User: The target is the Gag protein of Clathrus columnatus. How does the starting minibinder sit on it?

Target: MWIQSMFPRADNNRLKGEQNWLPWAQTMKDLLENISLWKIIMGEEPKPSPKSPEFEIWKAKDSYIRIAYSQCVKQEIIPKLAGLDEKQAWDLMENEFKQSGTGSIVY

Starting binder: SEEEELRKFLKSLKKFVKNARKNGNYRMSEEELEELFEGADELFMSVIKAADKDGKGKKAVKLLLEVLEIVEEIVEKSFV

Predicted starting complex, target first:
Amino acid sequence: MWIQSMFPRADNNRLKGEQNWLPWAQTMKDLLENISLWKIIMGEEPKPSPKSPEFEIWKAKDSYIRIAYSQCVKQEIIPKLAGLDEKQAWDLMENEFKQSGTGSIVY
Amino acid sequence: SEEEELRKFLKSLKKFVKNARKNGNYRMSEEELEELFEGADELFMSVIKAADKDGKGKKAVKLLLEVLEIVEEIVEKSFV
């Protein structure tokens, strides 16, 4: 209950962009790690062959993570994740939001 | 049983989605959404933990996938 209820679903806690990437990403990592889903995002549990007995379990994990992302980001981000699996979606958000917040002031 | 709970949850979701597709309205109250996600979270954790441990519950995993597909549809289409 704690773990699932701690996902940042409230409007003011959702990923908005580079301004709150770091605390949001840390929160998501801690929660997903607590329920043993962070390894799949890190690529340590690779996508199995569709023929393997592990595929349906992986697919359920993938679907759950993608639903969690959709609940935990602002609405404008959701379309960017369409068609991506859980790792691709994480990598897209990391690439788009992680770097800009530290180097945006250029003169 | 997990299968029996999954079938009940899935039946309720299918009824909601059938009506939502017909009338174009996927809106849920904040309380209804919270119940949806809590129910889905509980079923996911129960089924996946058992499947990871000894690879059993293949039918429950298939039912869980059906549940998650509908939840994804609701989340995707609940925007106004």

Model: The binder's second helix lies against target Q4, I35 and Y64, and its third follows the target helix from E56 to I67. All structures and effects here are computed predictions of the interface, not measurements. Each mutant is compared with the parent sequence, the best design so far.

User: What do the binder substitutions F37L and F44Y do? F37 touches target Q71, and F44 touches target L37, K61 and Y64.

Model: Predicted binding is stronger, and both carry forward. Binder L37 keeps target Q71, while Y44 keeps target K61 and Y64. The contacts don't explain the gain.

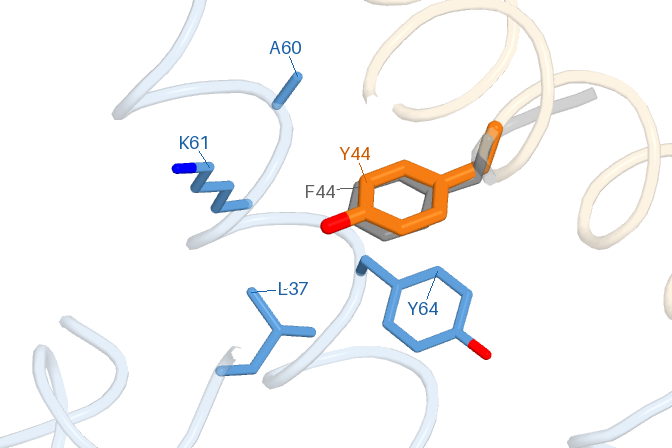
F44Y beside target L37, K61 and Y64, with the old side chain gray, the new orange and the target blue. Here and below, any dashes link polar atoms that lie close in one sampled model; the text counts only contacts that most of the models share.

User: And E38V, D41M, Y44N and L68N? E38 grazes target Q4; D41 and Y44 meet target Y64, and L68 target A60, S63 and I67.

Model: Predicted binding is much weaker. The binder shifts, M41 loses aspartate's hydrogen bond to target Y64, and N68 keeps only target S63. Small polar asparagines probably cover this surface poorly.

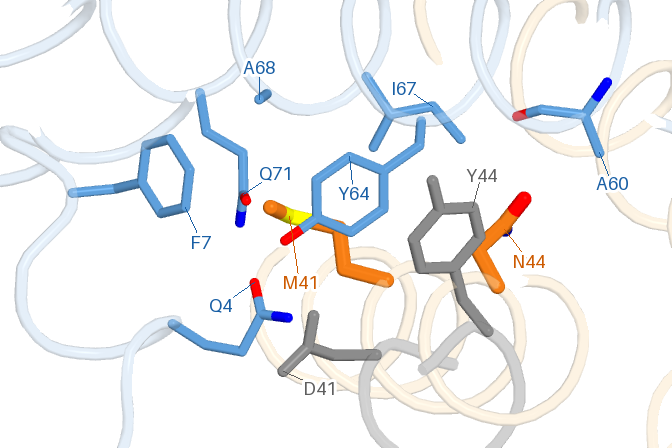
D41M and Y44N with target F7, Y64 and I67.

User: What about E38W with D52L, which removes a salt bridge to target K61?

Model: Predicted binding hardly changes. W38 reaches target W2 and L52 target I57, perhaps offsetting the lost bridge. Neither is kept.

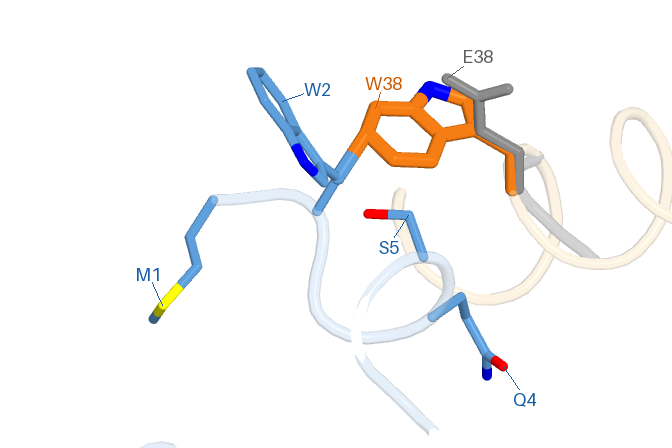
E38W near target W2 and Q4.

User: Take E38Q, L65V, E72H and F79Q. On the target, E38 grazes Q4, L65 contacts E56, K59 and A60, E72 pairs with R66, and F79 touches Q75 and I78.

Model: This mutant has stronger predicted binding and becomes the parent sequence. Q38 hydrogen-bonds to target Q4, Q79 bonds to target R14 and the S70 backbone, and H72 lies against target R66 and I67. Glutamine plausibly suits these polar edges, though no substitution is isolated.

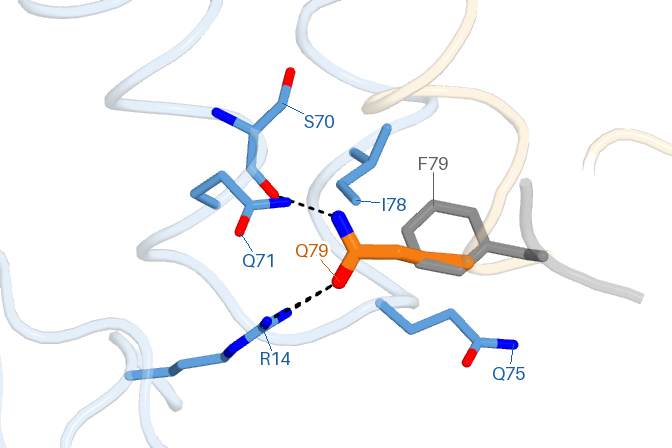
F79Q among target R14, S70, Q75 and I78.

User: How about K62P and L68I? K62 rests on target E56, and L68 on target A60, S63 and I67.

Model: The pair weakens predicted binding. I68 retains only target S63, suggesting that leucine's shape matters, although proline may also strain the binder helix.

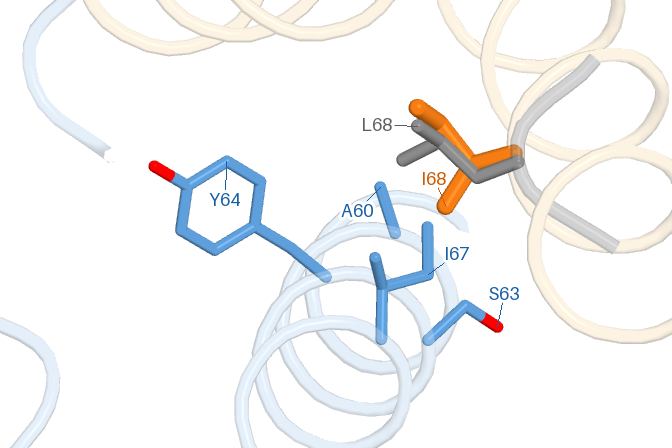
L68I facing target A60, S63 and I67.

User: And L33Y with M45F? L33 skims target R9 and Q71; M45 touches target I35 and Y64.

Model: Predicted binding comes out stronger, so both join the parent sequence. F45 adds target I3, while Y33 makes no lasting contact. The ring probably fills this hydrophobic patch better, though Y33 could contribute indirectly.

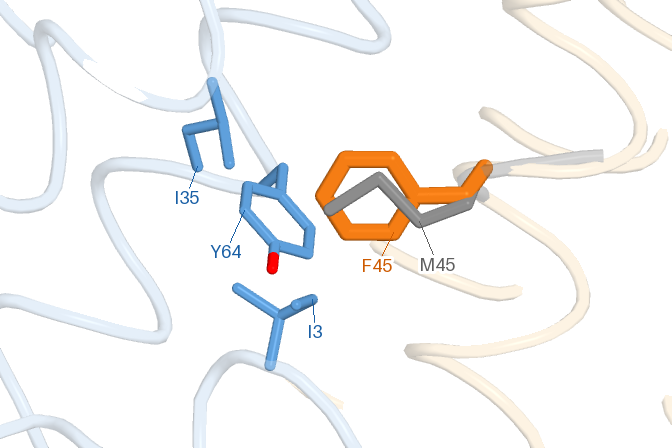
M45F against target I3, I35 and Y64.

User: What of E34F and V75N? E34 forms a salt bridge with target R9, and V75 touches target S70.

Model: Weaker binding is predicted. F34 meets target Q4, and N75 hydrogen-bonds to target S70 and Q71, but these apparently cannot offset losing the bridge and nearby packing on target W2.

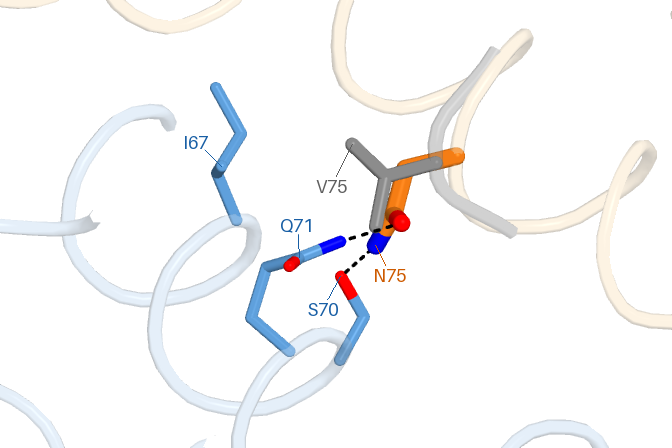
V75N near target S70 and Q71.

User: Consider K62Y and E69Q. K62 now only brushes target E56; E69 forms salt bridges with target K59 and R66.

Model: Predicted binding stays level, and the parent sequence stands. Y62 rests on target E56, while Q69 loses the bridges. They may be worth little because E69 also sits near the negative target D62.

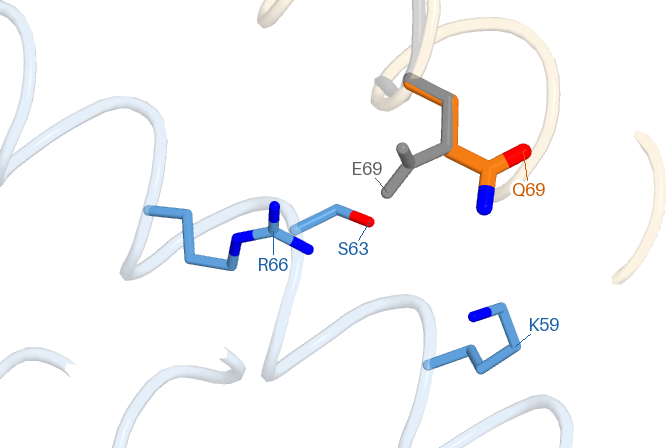
E69Q with target K59, S63 and R66.

User: What about K8S, Y44F, F45L and H72Q? K8 has no steady partner, both rings touch target Y64, and H72 bonds to target R66.

Model: Together they give weaker predicted binding. F44 keeps its contacts and Q72 bonds to target S70, but L45 loses target Y64. That loss, or the missing tyrosine hydroxyl, may be responsible.

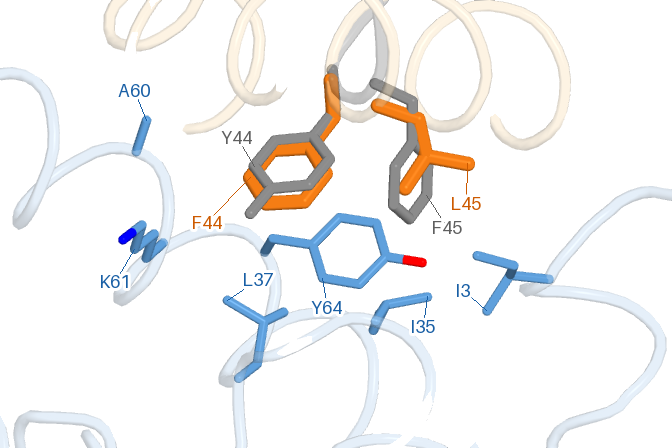
Y44F and F45L beside target I3, I35 and Y64.

User: And E34Y, L37S, Y44M and V61I? Their original target partners are, respectively, R9; W2 and Q71; A60, K61 and Y64; and E56 and I57.

Model: Predicted binding is far weaker. M44 and I61 preserve those contacts, but Y34 loses target R9 and S37 loses target W2. Loosening around the target's N-terminus is a likely cause.

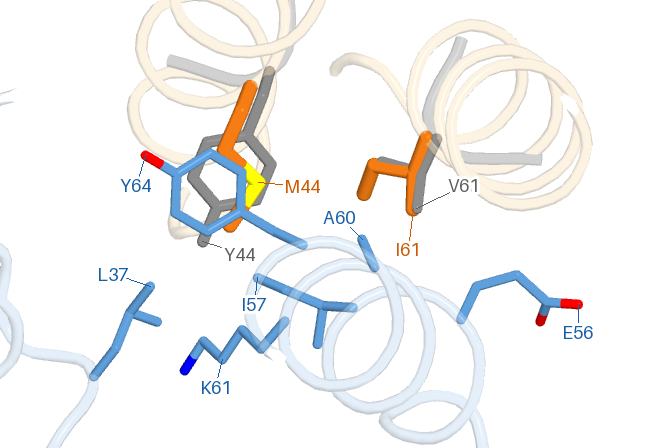
Y44M and V61I with target E56, I57, K61 and Y64.

User: How do E34R and Y44H fare at those same R9 and A60, K61, Y64 target sites?

Model: They make predicted binding weaker. R34 finds no steady partner, plausibly repelled by target R9, and the smaller H44 reaches only target Y64.

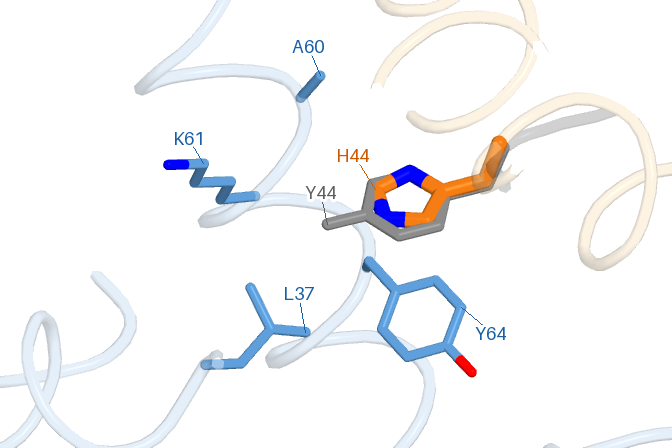
Y44H near target A60, K61 and Y64.

User: What about D41H and E69V? D41 hydrogen-bonds to target Y64 and the backbone of target I3 and Q4; E69 pairs with target K59 and R66.

Model: The prediction is weaker binding. H41 keeps the bond to target Y64 but loses the backbone bonds, and V69 makes only glancing contact. Since E69Q was tolerated, suspicion falls on D41H.

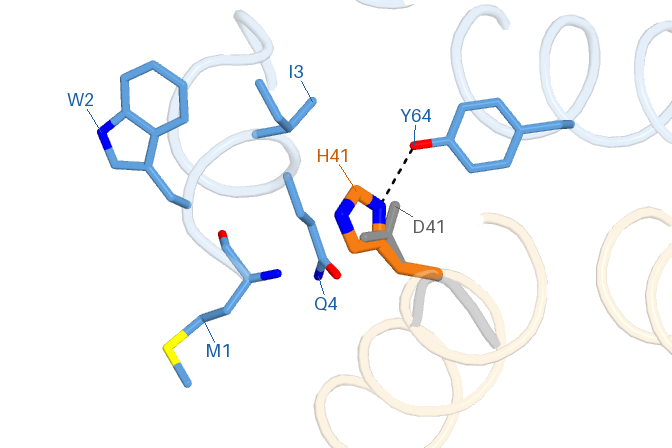
D41H beside target I3, Q4 and Y64.

User: And E69F, replacing that bridging glutamate, with V80P, where valine grazes target Q75?

Model: Predicted binding is essentially unchanged, and neither is adopted. F69 has no stable contact, while P80's backbone bonds to target Q75. The salt bridges again seem dispensable.

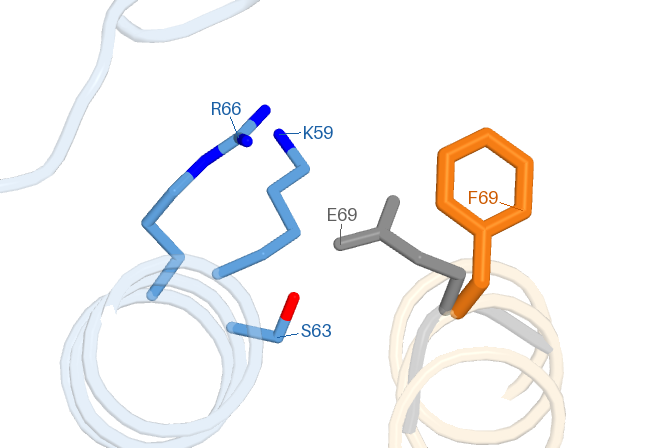
E69F with target K59, S63 and R66.

User: Suppose E69F accompanies L37Q instead, replacing the leucine against target W2 and Q71?

Model: Here predicted binding is weaker. Q37 bonds to target Q71 but leaves target W2, and binder E34 loses its bridge. With E69F tolerated before, the polar Q37 is the likelier cause.

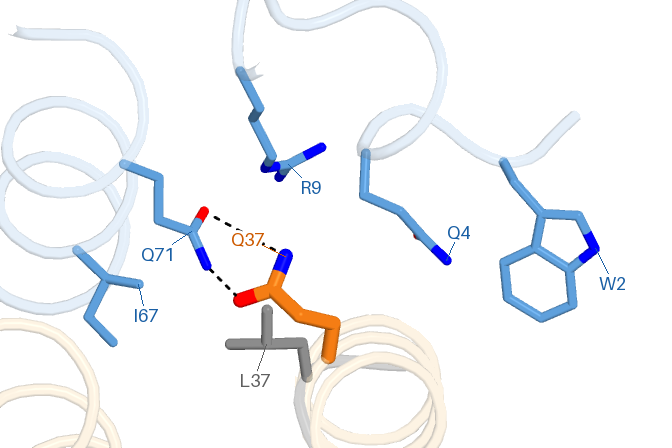
L37Q among target W2, R9 and Q71.

User: What about L37W, K62Y, L64V and Q79W? On the target, these positions meet W2, E56, A60 and R14, respectively.

Model: This combination has weaker predicted binding. V64 loses target A60, W79 loses the bond to target R14, and W37 turns toward target Q4, Y64 and I67. Its bulk may dislodge binder D41, which loses target W2 and I3.

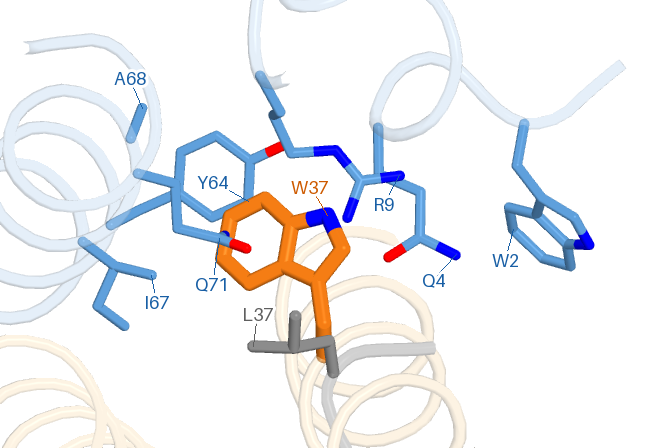
L37W with target W2, Q4, Y64 and I67.

User: And L68A with E76D? L68 spans target A60, S63, Y64 and I67; E76 touches target I78.

Model: Much weaker binding is predicted. D76 keeps target I78 and bonds to target S70, but A68 hardly reaches the target, probably leaving a central cavity.

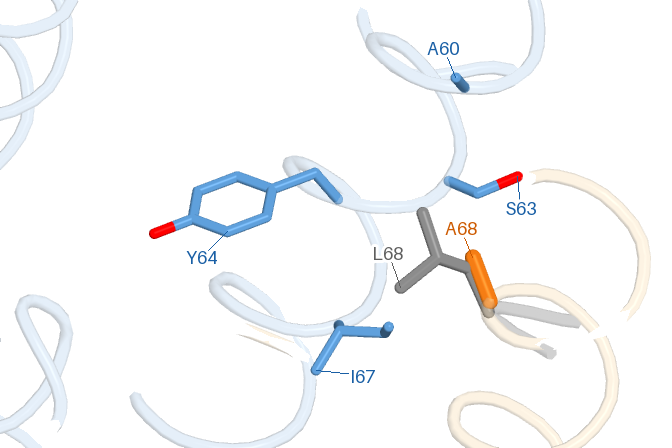
L68A opposite target A60, S63, Y64 and I67.

User: How about Y44H with L64A? Both original residues touch target A60.

Model: Predicted binding becomes far weaker. Neither replacement reaches target A60, and binder D41, F45 and L68 all lose packing on target Y64. Shrinking both side chains seems to loosen the core.

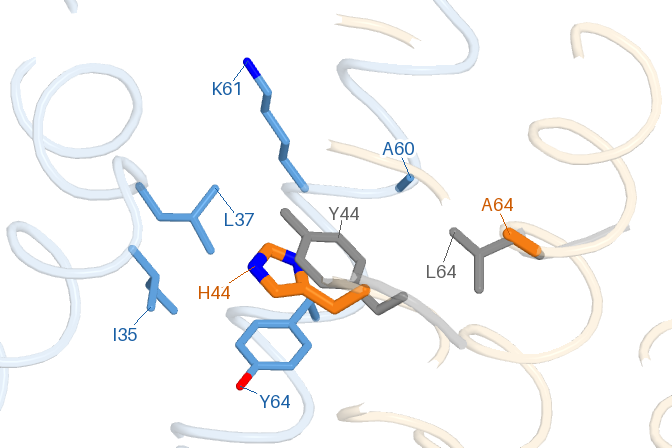
Y44H and L64A around target A60, K61 and Y64.

User: Take D41W, F45M, V61S and K62H. D41 bonds to the target backbone, F45 covers target I3, I35 and Y64, and V61 and K62 sit by target E56.

Model: The result is weaker predicted binding. S61 and H62 bond to target E56, but W41 loses the backbone bonds and M45 loses steady contact. Tryptophan, now on target I35, may crowd methionine out.

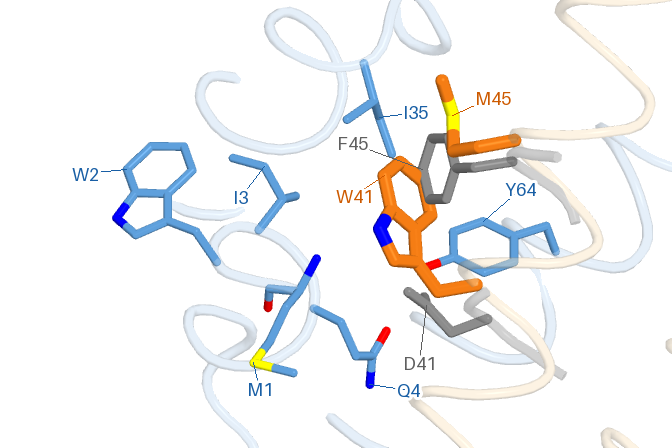
D41W and F45M near target I3, I35 and Y64.

User: What about L37W, D41E, F45Y and I48V? The first three positions surround target W2 and I3; I48 skims target I57 and A60.

Model: Predicted binding is weaker with these. V48 meets target I57, but W37 leaves target W2, E41 loses the target I3 backbone bond, and Y45 keeps only target I35. Larger side chains seem to fit poorly here.

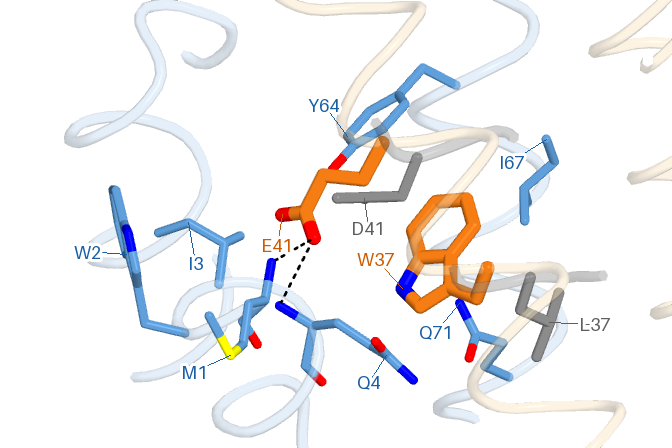
D41E and L37W with target W2, I3, Q4 and Y64.

User: Which design is best overall?

Model: The one carrying L33Y, F37L, E38Q, F44Y, M45F, L65V, E72H and F79Q. Its interface is confidently modelled, and predicted binding is far stronger than at the start.

Final binder: SEEEELRKFLKSLKKFVKNARKNGNYRMSEEEYEELLQGADELYFSVIKAADKDGKGKKAVKLLVEVLEIVHEIVEKSQV

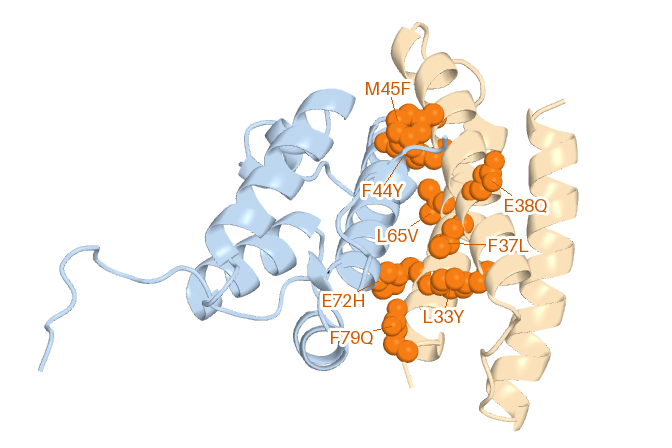
The final complex, target pale blue and binder pale orange, with changed side chains as orange spheres.

User: So what does this target want from a binder?

Model: Substitutions came in groups, so individual roles are inferred. The predictions favor a close-fitting, largely hydrophobic core: binder Y44, L64 and L68 around target A60, F45 against target I3, I35 and Y64, and L37 beside target W2.

They also favor well-placed polar groups: a short aspartate at binder 41 for the target's N-terminal backbone, E34 opposite target R9, and Q79 reaching target R14. Binder positions 62 and 69 appear more forgiving.

They disfavor shrinking binder 44, 64 or 68, changing leucine's shape at 68, putting bulky or polar residues at 37, enlarging 41, and removing the negative charge at 34.